The target is a DUF4325 domain-containing protein from Eubacteriales, possibly just one domain of it.

Target sequence: MHDVKVYLEFDKMITSLAGNRLGREVYKKQIADKMTDKGVLAILPEYIEDIASSFYEGIFAELKEKYGTERAHELLSIYTNNEYINNKMNDIRETYGV

The starting binder, a 66-residue minibinder: QSLEEILLREAELDEDALENIYESLVEILKKNGGSPSEFKAIPKAYEAIREILFALRKREALSASQ

Predicted starting complex, target first:
Amino acid sequence: MHDVKVYLEFDKMITSLAGNRLGREVYKKQIADKMTDKGVLAILPEYIEDIASSFYEGIFAELKEKYGTERAHELLSIYTNNEYINNKMNDIRETYGV
Amino acid sequence: QSLEEILLREAELDEDALENIYESLVEILKKNGGSPSEFKAIPKAYEAIREILFALRKREALSASQ
């Protein structure tokens, strides 16, 4: 159970999230200083319609480097009501075995 | 450092170049008032090219090791 919720923000013209650098920047600027041992629930704004594997890889990258893949996914969860995005994130996690 | 590791690192460097182009296109759209469809199309193209790039680099690494 995560103790902290972070409401992620993007330029509103950006509705499809892609790019390893963008993912790393979002983590560093919006998540990292709020991370605890109990973890963070990061909430996607409603205007986000898609998430790509490159962005997903990027937002977890620092956590994976520090703690490993399994722990990184325990510490950070991404929440959305959009089932298309939830299904894509499940597919991405299956390629990582988490 | 193995040849496979070198080739995979080169694929990551090519990804850096691809990401530079991607970010520049997004900035051009922002400055010129890009349409919603244009803002959706660029990340899709980026992902497709990225997947092809990594697939090609893996094949090169496998061939070089044989």

The site on the target centres on the loop from Met13 to Gly19, the loop from Asp50 to Ala52, and helices bearing Arg21, Ser54, Glu57 and Lys88. The binder faces it with helices 2 and 3. All structures and binding effects here are predictions, not measurements, and may be mistaken. Each step alters the parent, the best design so far.

Q: What does E19A+K30R, in helix 2, do?

A: It underperforms the start badly in silico. Binder Glu19 had a salt bridge to target Arg21 and hydrogen bonds to the backbone there, while binder Lys30 paired with target Asp11. The variant cannot be placed reliably. Losing the glutamate is the likelier cause, though the changes are not separated.

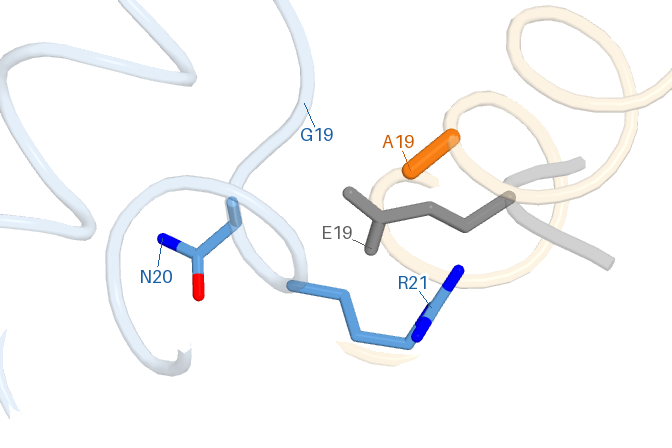
E19A beside target Gly19, Asn20 and Arg21, with the old side chain gray, the new orange and the target blue. Here and below, any dashes link polar atoms that lie close in one sampled model; only those that persist from model to model count as bonds in the text.

Q: How about E23Y+R50Y?

A: This underperforms in silico, with no dependable bound structure. It removes salt bridges from binder Glu23 to target Arg21 and from binder Arg50 to target Glu57, and either loss could matter.

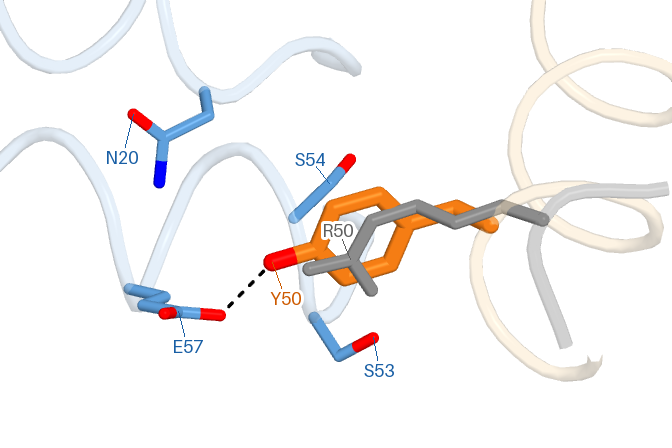
R50Y near target Ser53, Ser54 and Glu57.

Q: What follows from F39Y+P43F, in helix 3?

A: The pair outperforms in silico and becomes the parent. Binder Tyr39 keeps the packing against target Met13 and Ile14. Where proline met only target Ser16, Phe43 also reaches Leu17, Ala18, Asp50, Ile51 and Ala52. A ring bridging both loops plausibly helps, although Tyr39 may contribute.

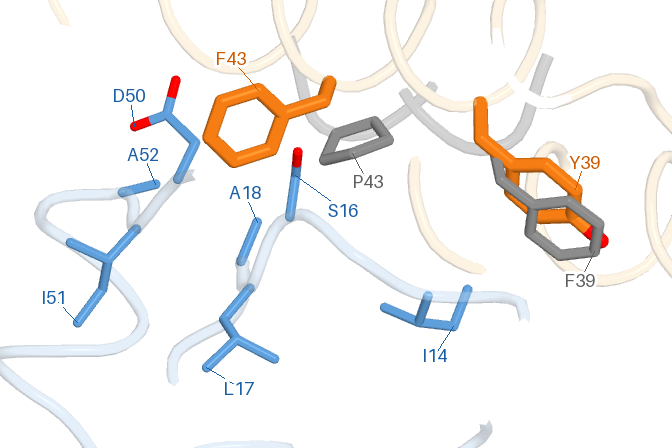
F39Y+P43F with target Ile14, Ser16 to Ala18 and Asp50 to Ala52.

Q: And E23P+E47N?

A: In silico it underperforms by a wide margin, and its placement is uncertain. The old glutamates paired with target Arg21 and Lys88, respectively. Both charges go, and proline may also distort helix 2.

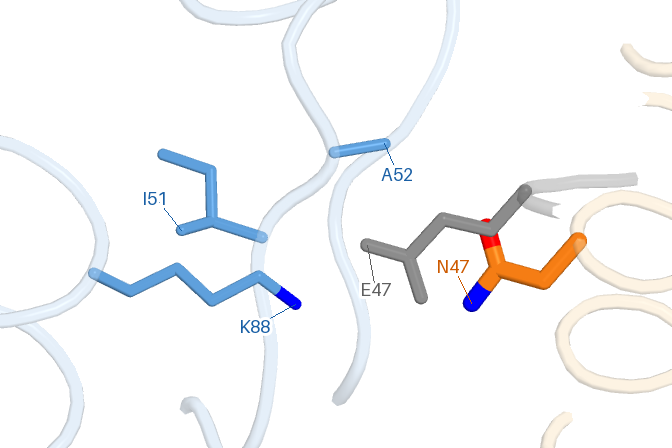
E47N near target Ile51, Ala52 and Lys88.

Q: What happens with F43R+Y46F?

A: It greatly underperforms in silico, yielding no trustworthy complex. A flexible, charged chain replaces the ring between the loops, and binder Tyr46 loses the hydroxyl that bonded to target Ser54. Either could be responsible.

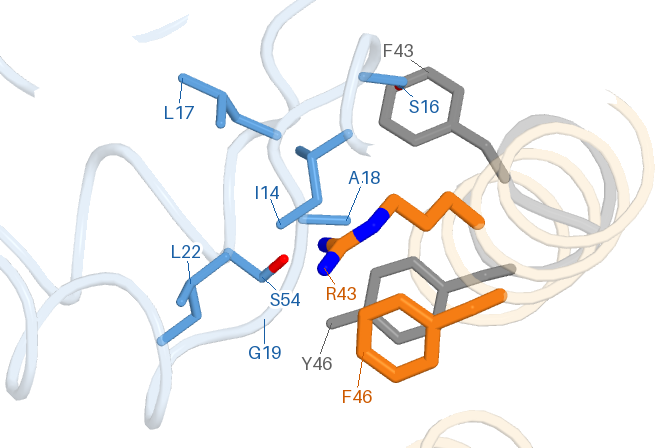
F43R+Y46F with target Ser16 to Gly19 and Ser54.

Q: What about F43W alone?

A: Tryptophan underperforms heavily in silico. No clear binding arrangement emerges, which suggests that its larger ring system does not fit where phenylalanine lay between the target loops.

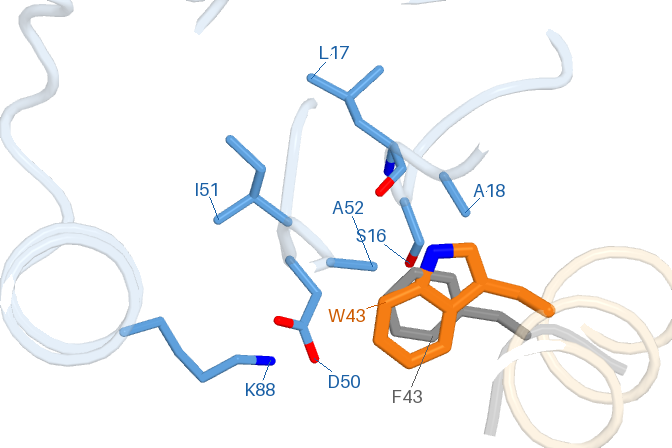
F43W with target Ser16 to Ala18 and Asp50 to Ala52.

Q: How does Y39V fare?

A: It underperforms the parent in silico. Tyrosine lay against target Met13 and Ile14, whereas the shorter valine reaches only Met13. The salt bridge from binder Glu19 to target Arg21 also disappears.

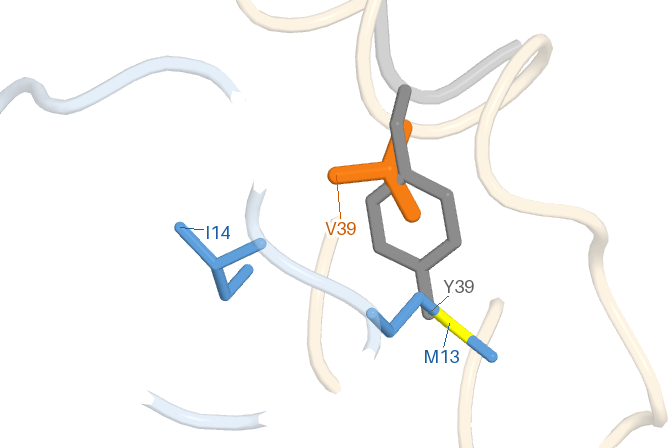
Y39V beside target Met13 and Ile14.

Q: And Y39A?

A: Alanine also underperforms in silico, with no lasting target contact. Together with valine, it suggests that this parent benefits from a side chain large enough to cover target Met13 and Ile14.

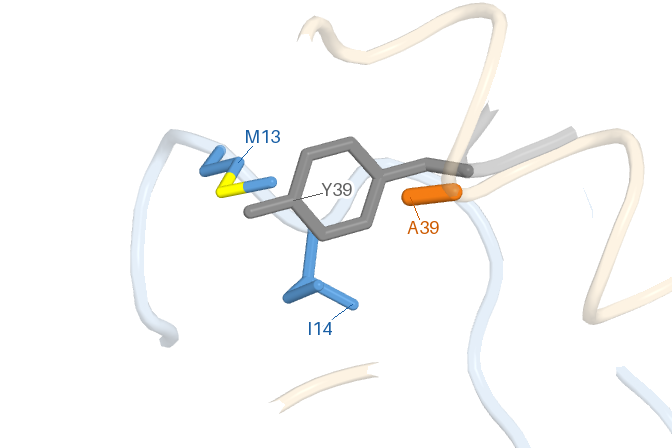
Y39A beside target Met13 and Ile14.

Q: What does K40R+F54K do?

A: It outperforms in silico, and both changes are kept. Binder Arg40 preserves the salt bridge to target Glu49. Binder Phe54 rested on target Thr95 and Tyr96, while lysine only grazes Ser53 and Glu57. Positive charge near Glu57 may help, but the contacts do not clearly explain the gain.

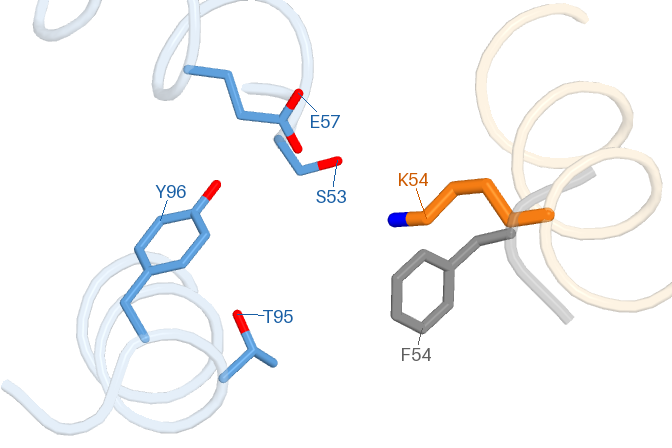
F54K among target Ser53, Glu57, Thr95 and Tyr96.

Q: What comes of F43Y?

A: It underperforms sharply in silico. The added hydroxyl bonds to target Asp50, but the ring loses Ile51, and salt bridges from binder Lys30 and Lys44 to target Asp11 and Asp50 vanish. A new hydrogen bond apparently cannot repay the disturbed fit.

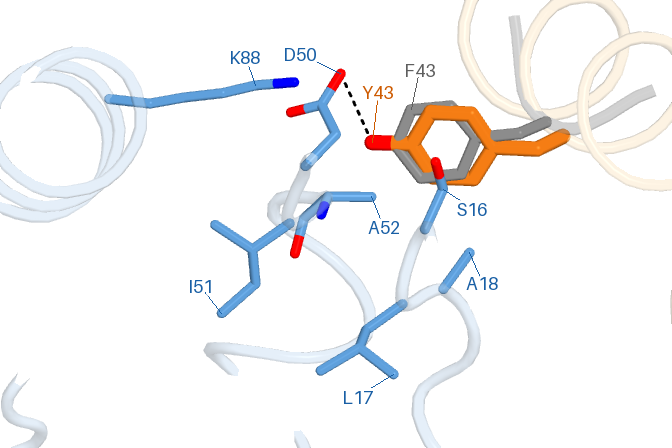
F43Y with target Ser16 to Ala18 and Asp50 to Ala52.

Q: How about E23Y+E27Y?

A: This pair outperforms in silico and is carried forward. Binder residue 23 trades its salt bridge with target Arg21 for packing on Ile14 and Ala18 and a hydrogen bond to the Ala18 backbone. Tyrosine suits a loop offering both nonpolar surface and backbone partners. Binder residue 27 has no stable contact before or after, yet may share the credit.

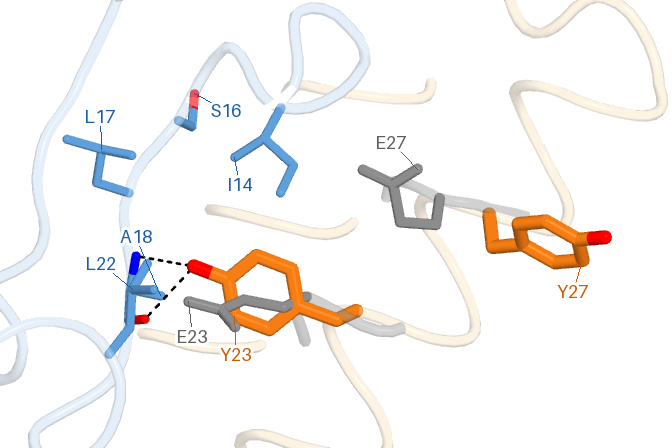
E23Y+E27Y near target Ile14, Ala18 and Leu22, with the old binder laid onto the new pose.

Q: What happens with F43H?

A: Histidine underperforms by far in silico. It retains target Ser16, Asp50 and Ala52 but loses Ala18 and Ile51. The smaller, more polar ring probably fills this space less well.

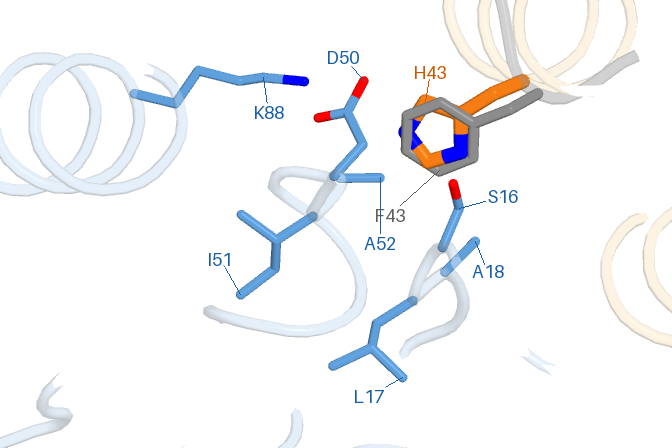
F43H with target Ser16 to Ala18 and Asp50 to Ala52.

Q: And R50Y by itself?

A: It outperforms in silico, giving a new parent. Tyrosine still lies against target Ser54 and replaces the salt bridge to Glu57 with a hydrogen bond. Binder Lys54 now pairs with that glutamate, and binder Glu51 bonds to target Ser53. E23Y+R50Y underperformed in the starting design, so context matters; perhaps Lys54 now supplies the charge that arginine provided.

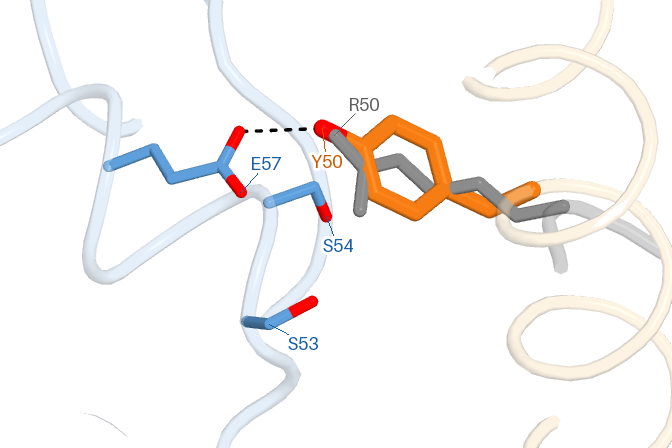
R50Y beside target Ser53, Ser54 and Glu57.

Q: What does K31D+E51N do?

A: In silico, it underperforms severely. Binder Glu51 hydrogen-bonded to target Ser53, whereas asparagine merely brushes Ser53 and Tyr96. Binder residue 31 holds no steady contact in either form. The lost bond may matter, but hardly explains so large a drop.

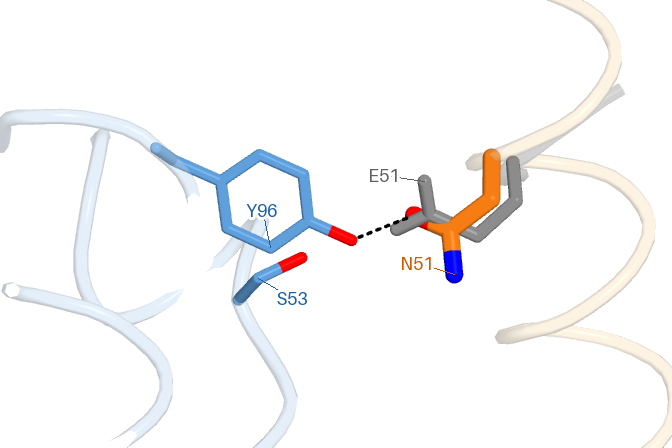
E51N near target Ser53 and Tyr96.

Q: How does N20D+P36K fare?

A: It roughly matches the parent in silico and is not kept. Binder residue 20 turns a hydrogen bond with target Arg21 into a salt bridge, and binder Lys36 just skims target Glu49. That arginine already pairs with binder Glu19, so another acid may add little.

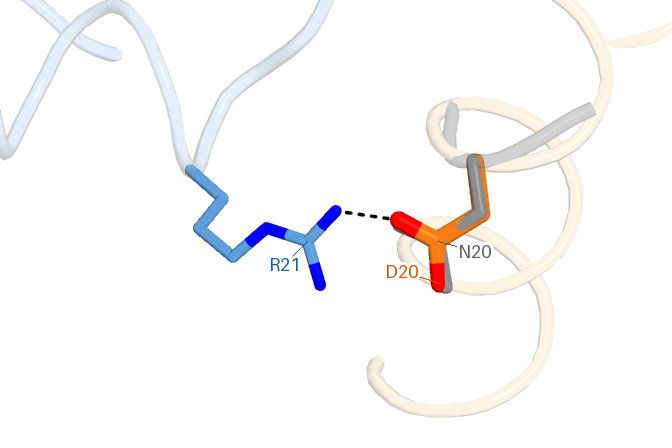
N20D beside target Arg21.

Q: What about F43V+E47D?

A: The variant underperforms greatly in silico and has no reliable placement. Valine probably cannot span the loops as phenylalanine did, and aspartate may fall short of target Lys88, the partner of binder Glu47.

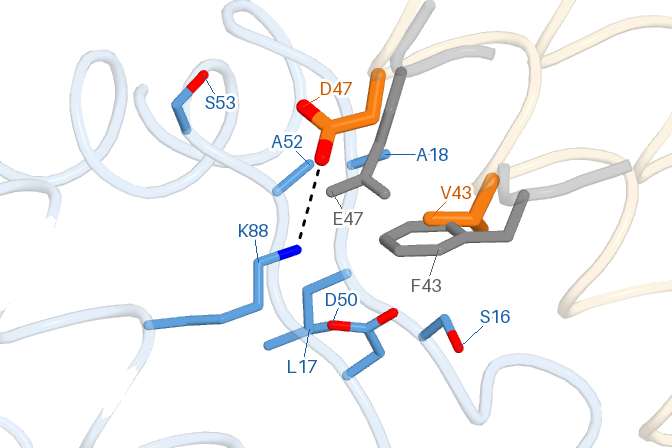
F43V+E47D near target Ser16, Asp50, Ala52 and Lys88.

Q: What follows from L8R+S24A?

A: It performs about level in silico, so the parent stays. These binder positions, in helices 1 and 2, make no persistent target contact before or after.

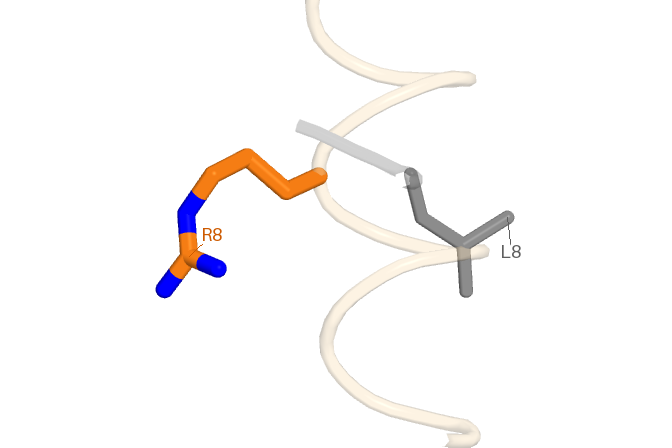
L8R, with no target residue close enough to draw.

Q: How about E19Y+F43Y?

A: It underperforms by a large margin in silico. Binder Tyr19 lies against target Gly19, Arg21 and Leu22, but lacks the glutamate's salt bridge and backbone hydrogen bonds. Binder Tyr43 gains hydrogen bonds to target Asp50, Lys88 and the Ala52 backbone, yet again loses Ile51. Since F43Y alone was already costly, the share due to E19Y is unknown.

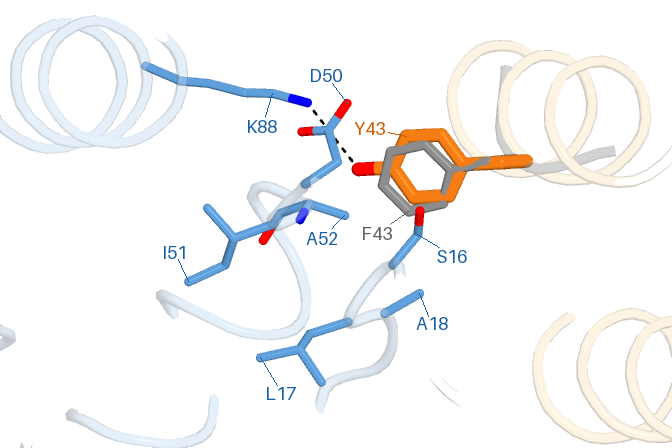
F43Y with target Asp50, Ile51, Ala52 and Lys88.

The best design carries E23Y+E27Y+F39Y+K40R+P43F+R50Y+F54K. It far outperforms the start in silico, and its interface is predicted with confidence.

Final sequence: QSLEEILLREAELDEDALENIYYSLVYILKKNGGSPSEYRAIFKAYEAIYEILKALRKREALSASQ

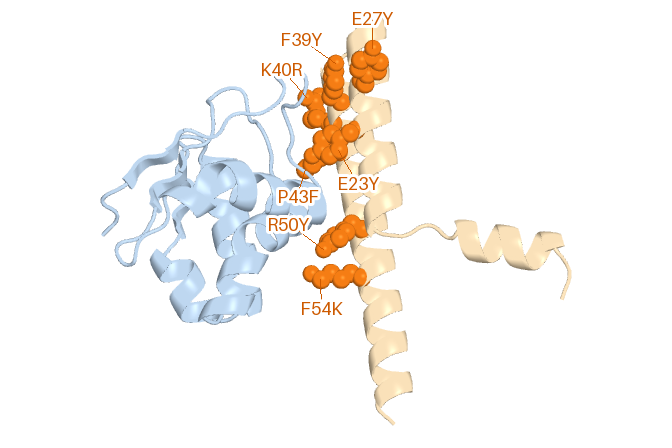
The final complex, with the target pale blue, the binder pale orange and side chains that differ from the start as orange spheres.

What, then, does this target want? The predictions most clearly favor phenylalanine at binder position 43, between target Ser16 and the Asp50 to Ala52 loop. Along helix 3, they favor Tyr46 and Tyr50 against target Ser54, with Lys54 answering target Glu57. Binder Glu47 and Glu51 engage target Lys88 and Ser53, though they and Tyr46 were only altered alongside other positions.

On helix 2, the favored design uses Glu19 to hold target Arg21 and the nearby backbone, and Tyr23 to cover target Ile14 and Ala18, again on evidence from paired changes. At binder position 39, tyrosine is preferred to small residues, although it is not among the final contacts.

The predictions argue against larger, smaller or more polar replacements for binder Phe43, even those that add hydrogen bonds. More tentatively, they discourage proline within helix 2 and giving up the binder's glutamates at 19, 47 and 51.